The surface that the binder covered was a stretch of β-strands and loops, where hydrophobic side chains lay among charged and polar ones. It belonged to a DUF1579 domain-containing protein from Bacteroidota, and the sequence may represent just one domain.

Target sequence: MRIIVLIIIGLNFTFSAYTQEKTESVDQLNFMVGKWDGNGWILGKDRIKKHFSQSEIIQSKVKGRALIVNGLGYEIDSTGAITDREIHEAFGIISYNNERKTVTMISFSSMKGRMESDMMILGEKKLQWSFKDEKSGATIRFTEDFSKENKWSEIGEVSMDGENWHQFFEMNLSKQ

Starting binder, a 75-residue helical miniprotein: SKSEKIIKLAEEAIEALESGDKERAIDVLVELADLDEDMKYVAYIAVTNFAPTVTKAIIKFLRKIIEENEEKLKE

This is the structural model for those sequences.
């Protein structure tokens, strides 16, 4: 009788430790981890799509407490050839933000310097990252869809009024 | 000065938007985006149709840009 009780108590400690670890982790996003390559377009100021080749490398760090994101894009010319002209570079850190009570990404990009984006889960393996540019009042959102095996589809949209959204970006990547 | 040019272009963009001159408004907003990185997202919208609520928001932002650059000229 006493020996059985001691065994049960030991199992309870194990469960408690396991449960607590999950609240500080971004392991729910491990489907994003990997090397991704593909193509996209972004609207230039001349209102013409600028096509690019994109590489994204996403790695888990600190035992699942963070993901790092490294993105690099090269211009595709009018013949469809990938050039060595860098059009886009980004670095990001995805983690749980205790103050906001949500997952956020702090990022640095050639398009905009430092920013912090909030995550919204739209469905299984479907995410939306958003931020507000305080100066302009614009809201920017990126919708990411990983639901198809080894596929990453993404669109970027902007709104000045929160109601009318204008797409300025698209990319479609495959896991390598 | 850069600030004086920004103010002039922003005022011109407001006038074009208020008069319904969409082509002129787009051209001025694109030129302004070359001078002010804060106009980048507005330039993306400039390639699409303007809804009345979008136009109002853009004008509000342009007035803010004017105020900030007028303040820079006092420095």
């Amino acid at each position: 009788m006493r020996i059985i009780v001691l065994i049960i108590i030991g199992l309870n400690f194990t469960f408690s430790a396991y449960t607590q670890e999950k609240t500080e982790s971004v392991d729910q996003l491990n489907f994003m981890v990997g090397k991704w390559d593909g193509n996209g377009w972004i609207l230039g100021k001349d209102r013409i799509k600028k096509h690019f080749s994109q590489s994204e490398i996403i790695q888990s760090k600190v035992k699942g407490r963070a993901l790092i994101v490294n993105g690099l894009g090269y211009e595709i010319d009018s013949t469809g050839a990938i050039t060595d002209r860098e059009i886009h570079e980004a670095f990001g850190i995805i983690s749980y933000n205790n103050e906001r009570k949500t997952v956020t990404m702090i990022s640095f990009s050639s398009m905009k310097g430092r920013m912090e984006s909030d995550m919204m889960i739209l469905g299984e393996k479907k995410l939306q990252w958003s931020f507000k540019d305080e100066k302009s009042g614009a809201t920017i959102r990126f919708t990411e869809d990983f639901s198809k095996e080894n596929k990453w589809s993404e669109i970027g949209e902007v709104s000045m009024d929160g109601e009318n959204w204008h797409q300025f970006f698209e990319m479609n990547l495959s896991k390598q | 000065s850069k600030s004086e040019k920004i103010i002039k272009l922003a005022e011109e963009a407001i006038e074009a938007l208020e008069s319904g001159d969409k082509e002129r408004a787009i051209d001025v907003l694109v030129e302004l985006a070359d001078l002010d990185e804060d106009m980048k997202y507005v330039a993306y919208i400039a390639v699409t149709n303007f809804a009345p609520t979008v136009t109002k928001a853009i004008i509000k932002f342009l007035r803010k840009i004017i105020e900030e650059n007028e303040e820079k000229l006092k420095e």

Nothing was tested at the bench: all structures and changes in binding came from computation.

The binder's helix 2 lay against target Lys45 and Arg47. Helix 3 crossed the strands, and helix 4 reached the loops carrying target Lys135, Met160 and Asn164.

## Candidate 1: position 41

Mutating binder Tyr41 to Ser gave lower predicted affinity than the starting design. From helix 3, the tyrosine had rested against target Asp133, Ile140 and Val158. With serine, the binder could not be placed reliably, perhaps because so small a side chain left that patch uncovered.

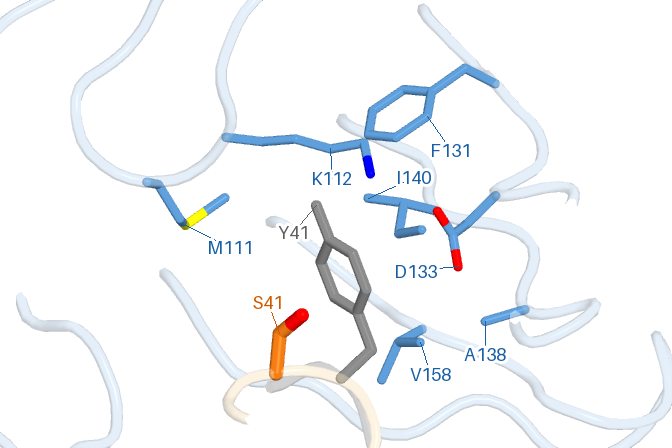
Tyr41 to Ser, laid onto the earlier pose, with the old side chain gray, the new one orange and target residues, including Asp133, Ile140 and Val158, blue. Here and below, any dashes link polar atoms that lie close in one sampled model; the text counts only contacts that most of the models share.

## Candidate 2: positions 41 and 65

With Tyr41 to Gln and Ile65 to Val, the binder was predicted to bind worse than the start, and its placement was uncertain. Glutamine offered a polar amide in place of the ring, while Ile65, on helix 4, had only grazed target Lys135. Losing the ring seemed the likelier cause, though the mutations were not separated.

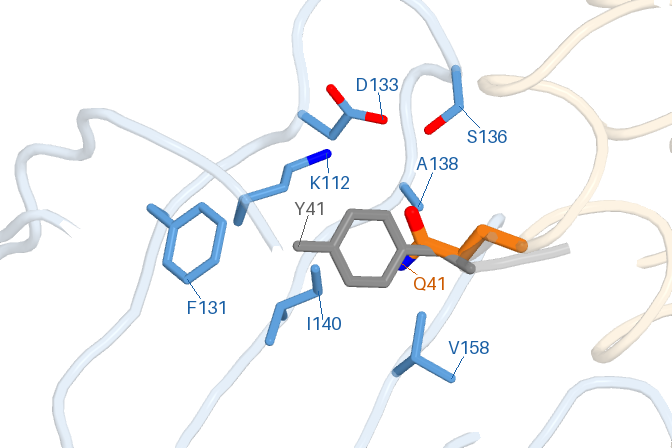
Tyr41 to Gln, near target Asp133, Ile140 and Val158.

## Candidate 3: positions 38 and 68

Asp38 to Leu with Glu68 to Gln was inferior to the start by the score. These binder acids, on helices 3 and 4, had both formed salt bridges with target Lys135. Neutral replacements could not, which may explain why no dependable binding mode emerged.

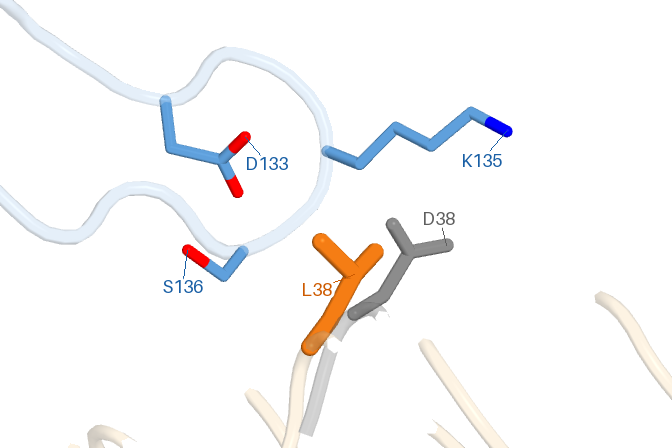
Asp38 to Leu, near target Asp133, Lys135 and Ser136.

## Candidate 4: positions 57 and 64

Predicted binding was weaker than the start for Ala57 to Val plus Lys64 to Val, both on helix 4. Ala57 had sat against target Met160, and Lys64 had just brushed target Glu134 and Lys135. A branched valine might have crowded the methionine, but the complex was too uncertain to tell.

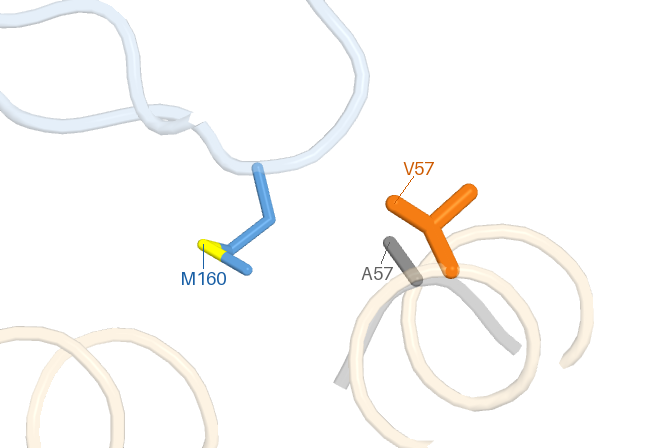
Ala57 to Val, laid onto the earlier pose beside target Met160.

## Candidate 5: position 41

Tyr41 to Glu was predicted to bind worse than the start. Again, no reliable arrangement was found. A carboxylate would plausibly be unwelcome beside target Asp133 and a poor cover for target Ile140 and Val158.

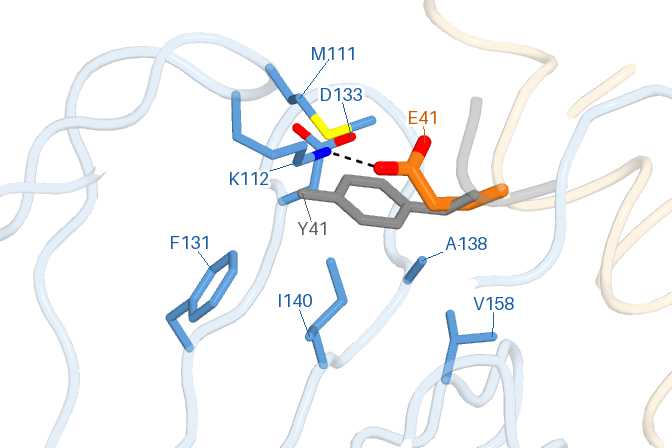
Tyr41 to Glu, near target Asp133, Ile140 and Val158.

## Candidate 6: position 41

Tyr41 to His also had lower predicted affinity than the start, with the binder's position unresolved. Histidine kept a ring, but a smaller, more polar one, so aromaticity alone appeared insufficient for this patch.

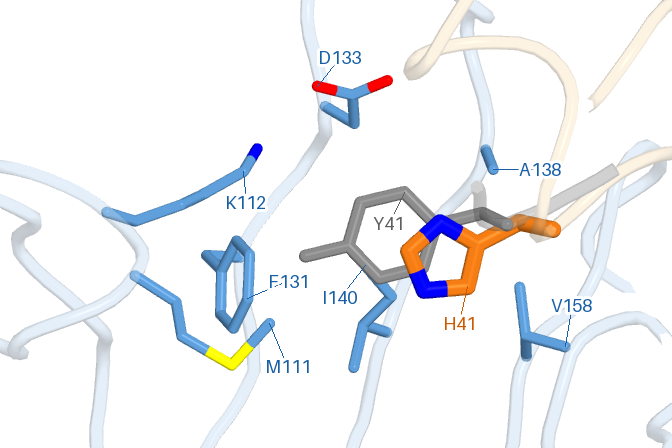
Tyr41 to His, near target Phe131, Asp133, Ile140 and Val158.

## Candidate 7: position 54

Val54 to Glu, on helix 4, was predicted to bind more tightly than the start. Valine had touched target Asn164. Glutamate kept that contact and reached target His166, making a hydrogen bond that valine's side chain could not.

That gain apparently outweighed a like charge nearby, on target Asp161. Some contacts also disappeared: binder Ile26 with target Arg47, binder Lys40 with the backbone of target Met111, and the packing of binder Thr53 against target Asp161. This became the best design so far.

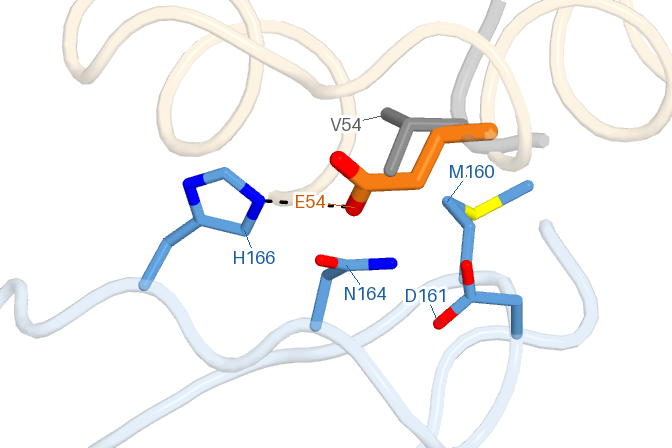
Val54 to Glu, among target Met160, Asp161, Asn164 and His166.

## Candidate 8: positions 54 and 57

Glu54 to Lys with Ala57 to Val was predicted to bind far worse than the best design so far. Lysine might have seemed a natural partner for target Asp161, but it could not accept a hydrogen bond from target His166. Valine also added bulk beside target Met160. Either could have cost the binder its well-defined placement.

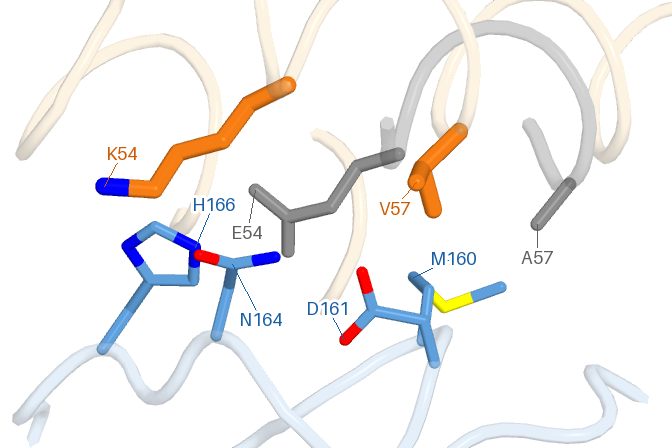
Glu54 to Lys and Ala57 to Val, near target Met160, Asp161 and His166.

## Candidate 9: position 54

Predicted affinity was much lower for Glu54 to Phe than for the best design so far, and no trustworthy complex resulted. Phenylalanine gave up the hydrogen bond to target His166, and its bulky ring probably suited this polar corner poorly.

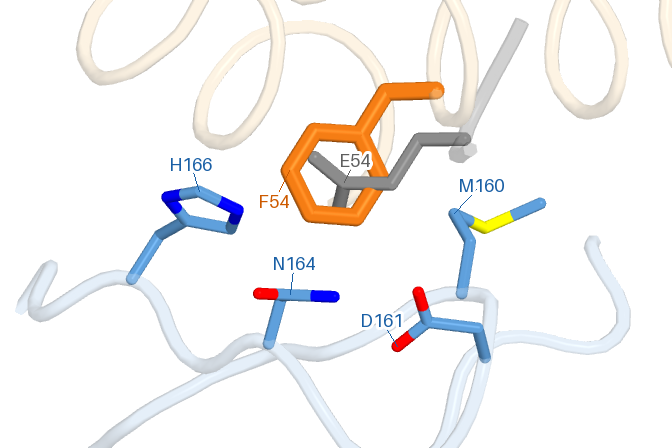
Glu54 to Phe, near target Asp161, Asn164 and His166.

## Candidate 10: positions 53 and 54

Thr53 to Val with Glu54 to Gln was far inferior by the score to the best design so far. Both roughly preserved shape, yet the binding mode became uncertain. Valine lacked the hydroxyl that had bonded to target Asn164, and glutamine removed the charge beside target His166. Polar chemistry seemed to matter here, though neither loss was isolated.

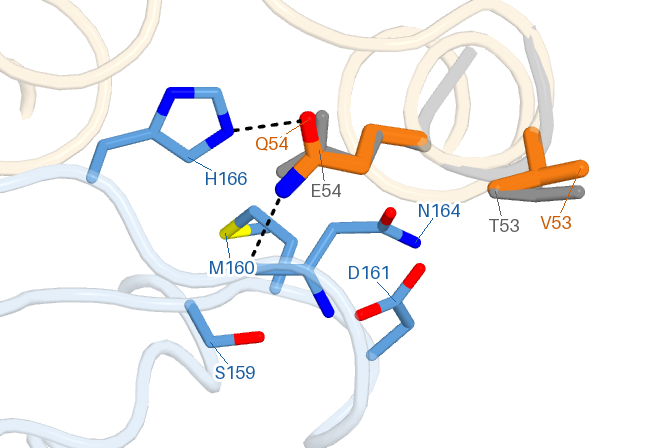
Glu54 to Gln and Thr53 to Val, near target Asp161, Asn164 and His166.

## Candidate 11: positions 41 and 53

Combining Tyr41 to Leu with Thr53 to Ser gave weaker predicted binding than the best design so far. Leucine still met target Asp133 and Ile140 but no longer reached Val158. Serine bonded to target Asp161 as well as Asn164, and binder Tyr44 gained contact with target Gly44. The reduced coverage at position 41 was the more plausible liability.

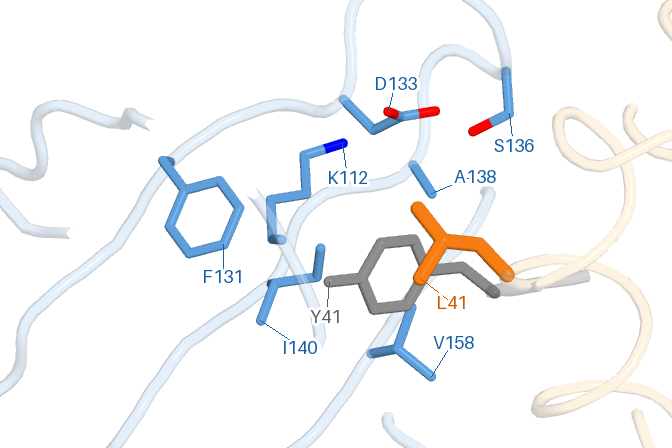
Tyr41 to Leu, near target Asp133, Ile140 and Val158.

## Candidate 12: position 45

Ile45 to Thr, on helix 3, was predicted to bind far better than the best design so far. Threonine touched the same target residues as isoleucine: Val158, Met160 and His166.

The differences lay nearby. Binder Thr48 gained a backbone hydrogen bond with target His166, and binder Glu54 now leaned on target Met160 and bonded to its backbone. The smaller side chain may have let these neighbours settle closer. Thr45 was carried forward with Glu54.

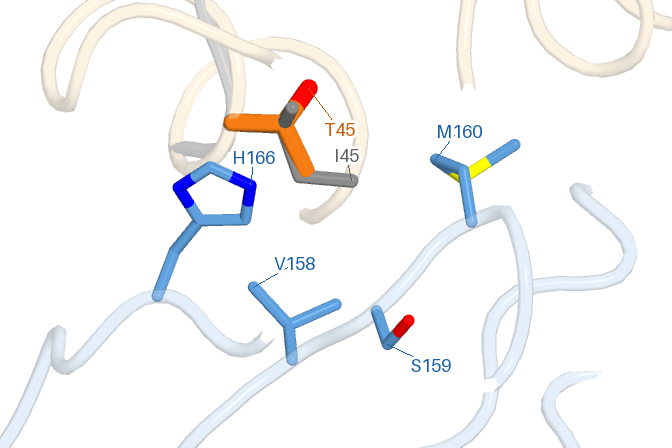
Ile45 to Thr, against target Val158, Met160 and His166.

## Candidate 13: positions 40 and 41

With Lys40 to Ala and Tyr41 to Met, predicted affinity fell far below that of the best design so far. Neither residue at position 40 made a lasting target contact. Methionine retained target Ile140 and Val158 but lost Asp133 and Ala138, which tyrosine had covered.

Binder Tyr44 gained a hydrogen bond to the backbone of target Leu43, but binder Thr45 left target Val158, and binder Glu54 left target Met160. The ring may have helped seat the wider interface, though its effect was not isolated.

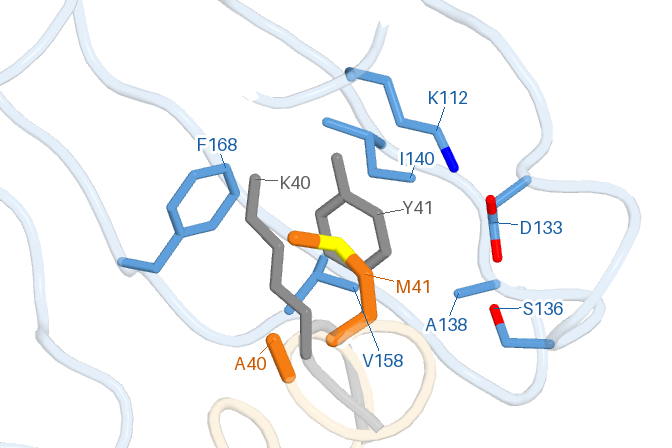
Tyr41 to Met and Lys40 to Ala, near target Lys112, Asp133, Ile140 and Val158.

## Candidate 14: positions 41 and 44

Tyr41 to Trp with Tyr44 to His was inferior by the score to the best design so far. Tryptophan kept tyrosine's contacts and added target Phe168. One turn along helix 3, histidine retained target Phe168 but lost target Ile42 and Leu43. A polar ring may have suited that hydrophobic spot poorly, or tryptophan may have been too large.

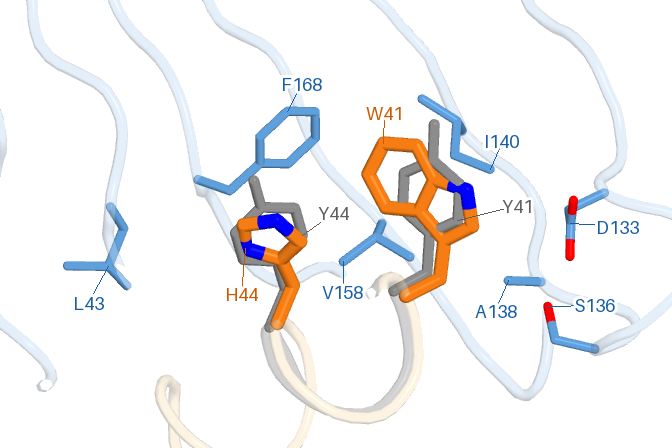
Tyr41 to Trp and Tyr44 to His, near target Leu43, Ile140 and Phe168.

## Candidate 15: positions 44 and 53

Tyr44 to Leu with Thr53 to Ser was predicted to bind better than the best design so far. Leucine also gave up target Ile42 and Leu43, but it kept Phe168 and gained Val158, a sensible setting for a nonpolar side chain. Serine preserved the hydrogen bonds to target Asp161 and Asn164.

Binder Glu23 and Ile26 engaged target Arg47, and binder Thr48 met target Leu43. Meanwhile, binder Tyr41 lost target Val158, Thr45 lost target His166, and Thr48 lost its backbone bond to that histidine. Neither mutation could be credited alone, and both were kept.

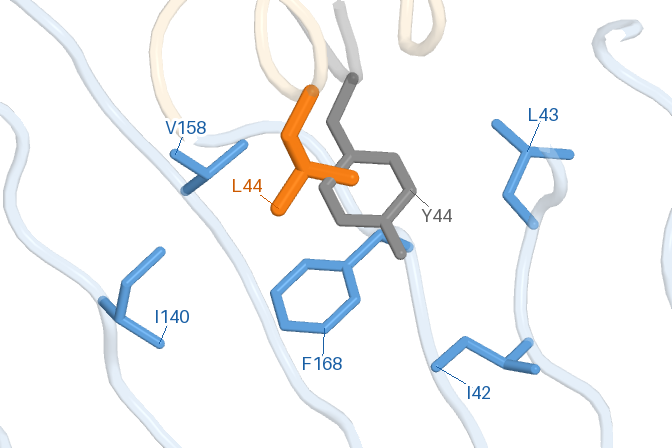
Tyr44 to Leu, among target Ile42, Leu43, Val158 and Phe168.

## The overall best design

Candidate 15 was the best overall, carrying Tyr44 to Leu, Ile45 to Thr, Thr53 to Ser and Val54 to Glu. It was predicted to bind far more tightly than the start, with a confidently modelled interface.

Final sequence: SKSEKIIKLAEEAIEALESGDKERAIDVLVELADLDEDMKYVALTAVTNFAPSETKAIIKFLRKIIEENEEKLKE

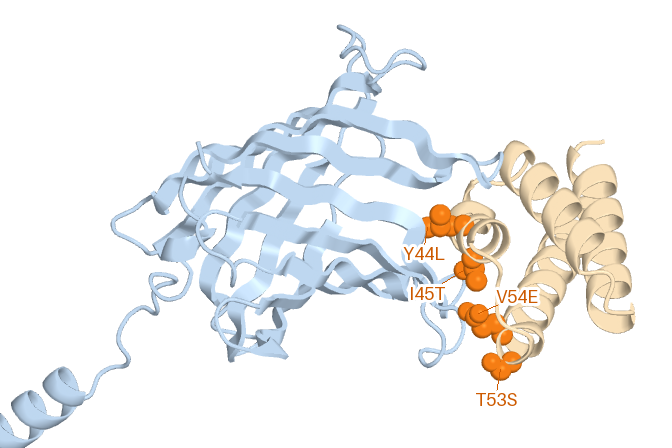
The final complex, with the target pale blue, the binder pale orange and the side chains that differ from the start as orange spheres.

## What this target wants

On the binder's helix 3, the predictions favored Tyr41 over target Phe131, Asp133, Ala138 and Ile140; every candidate that replaced it scored worse. They favored the compact Thr45 beside target Met160, and the best design placed nonpolar Leu44 against target Val158 and Phe168.

On helix 4, they favored Glu54, bonding to target His166 and the Met160 backbone, with a small hydroxyl side chain at position 53 for target Asp161 and Asn164. Binder Val42, Ala57 and Ile58 supplied nonpolar cover for target Met160. Around the edge, binder acids met target bases: Glu23 and Asp27 with Arg47, Asp34 with Lys45, and Asp38 with Lys135.

The predictions argued against smaller or more polar residues at binder position 41 and a bulky hydrophobic ring at 54. On the less certain evidence of paired mutations, they also disfavored lysine or glutamine at 54, valine at 53 or 57, histidine at 44, and neutralizing the acids facing target Lys135.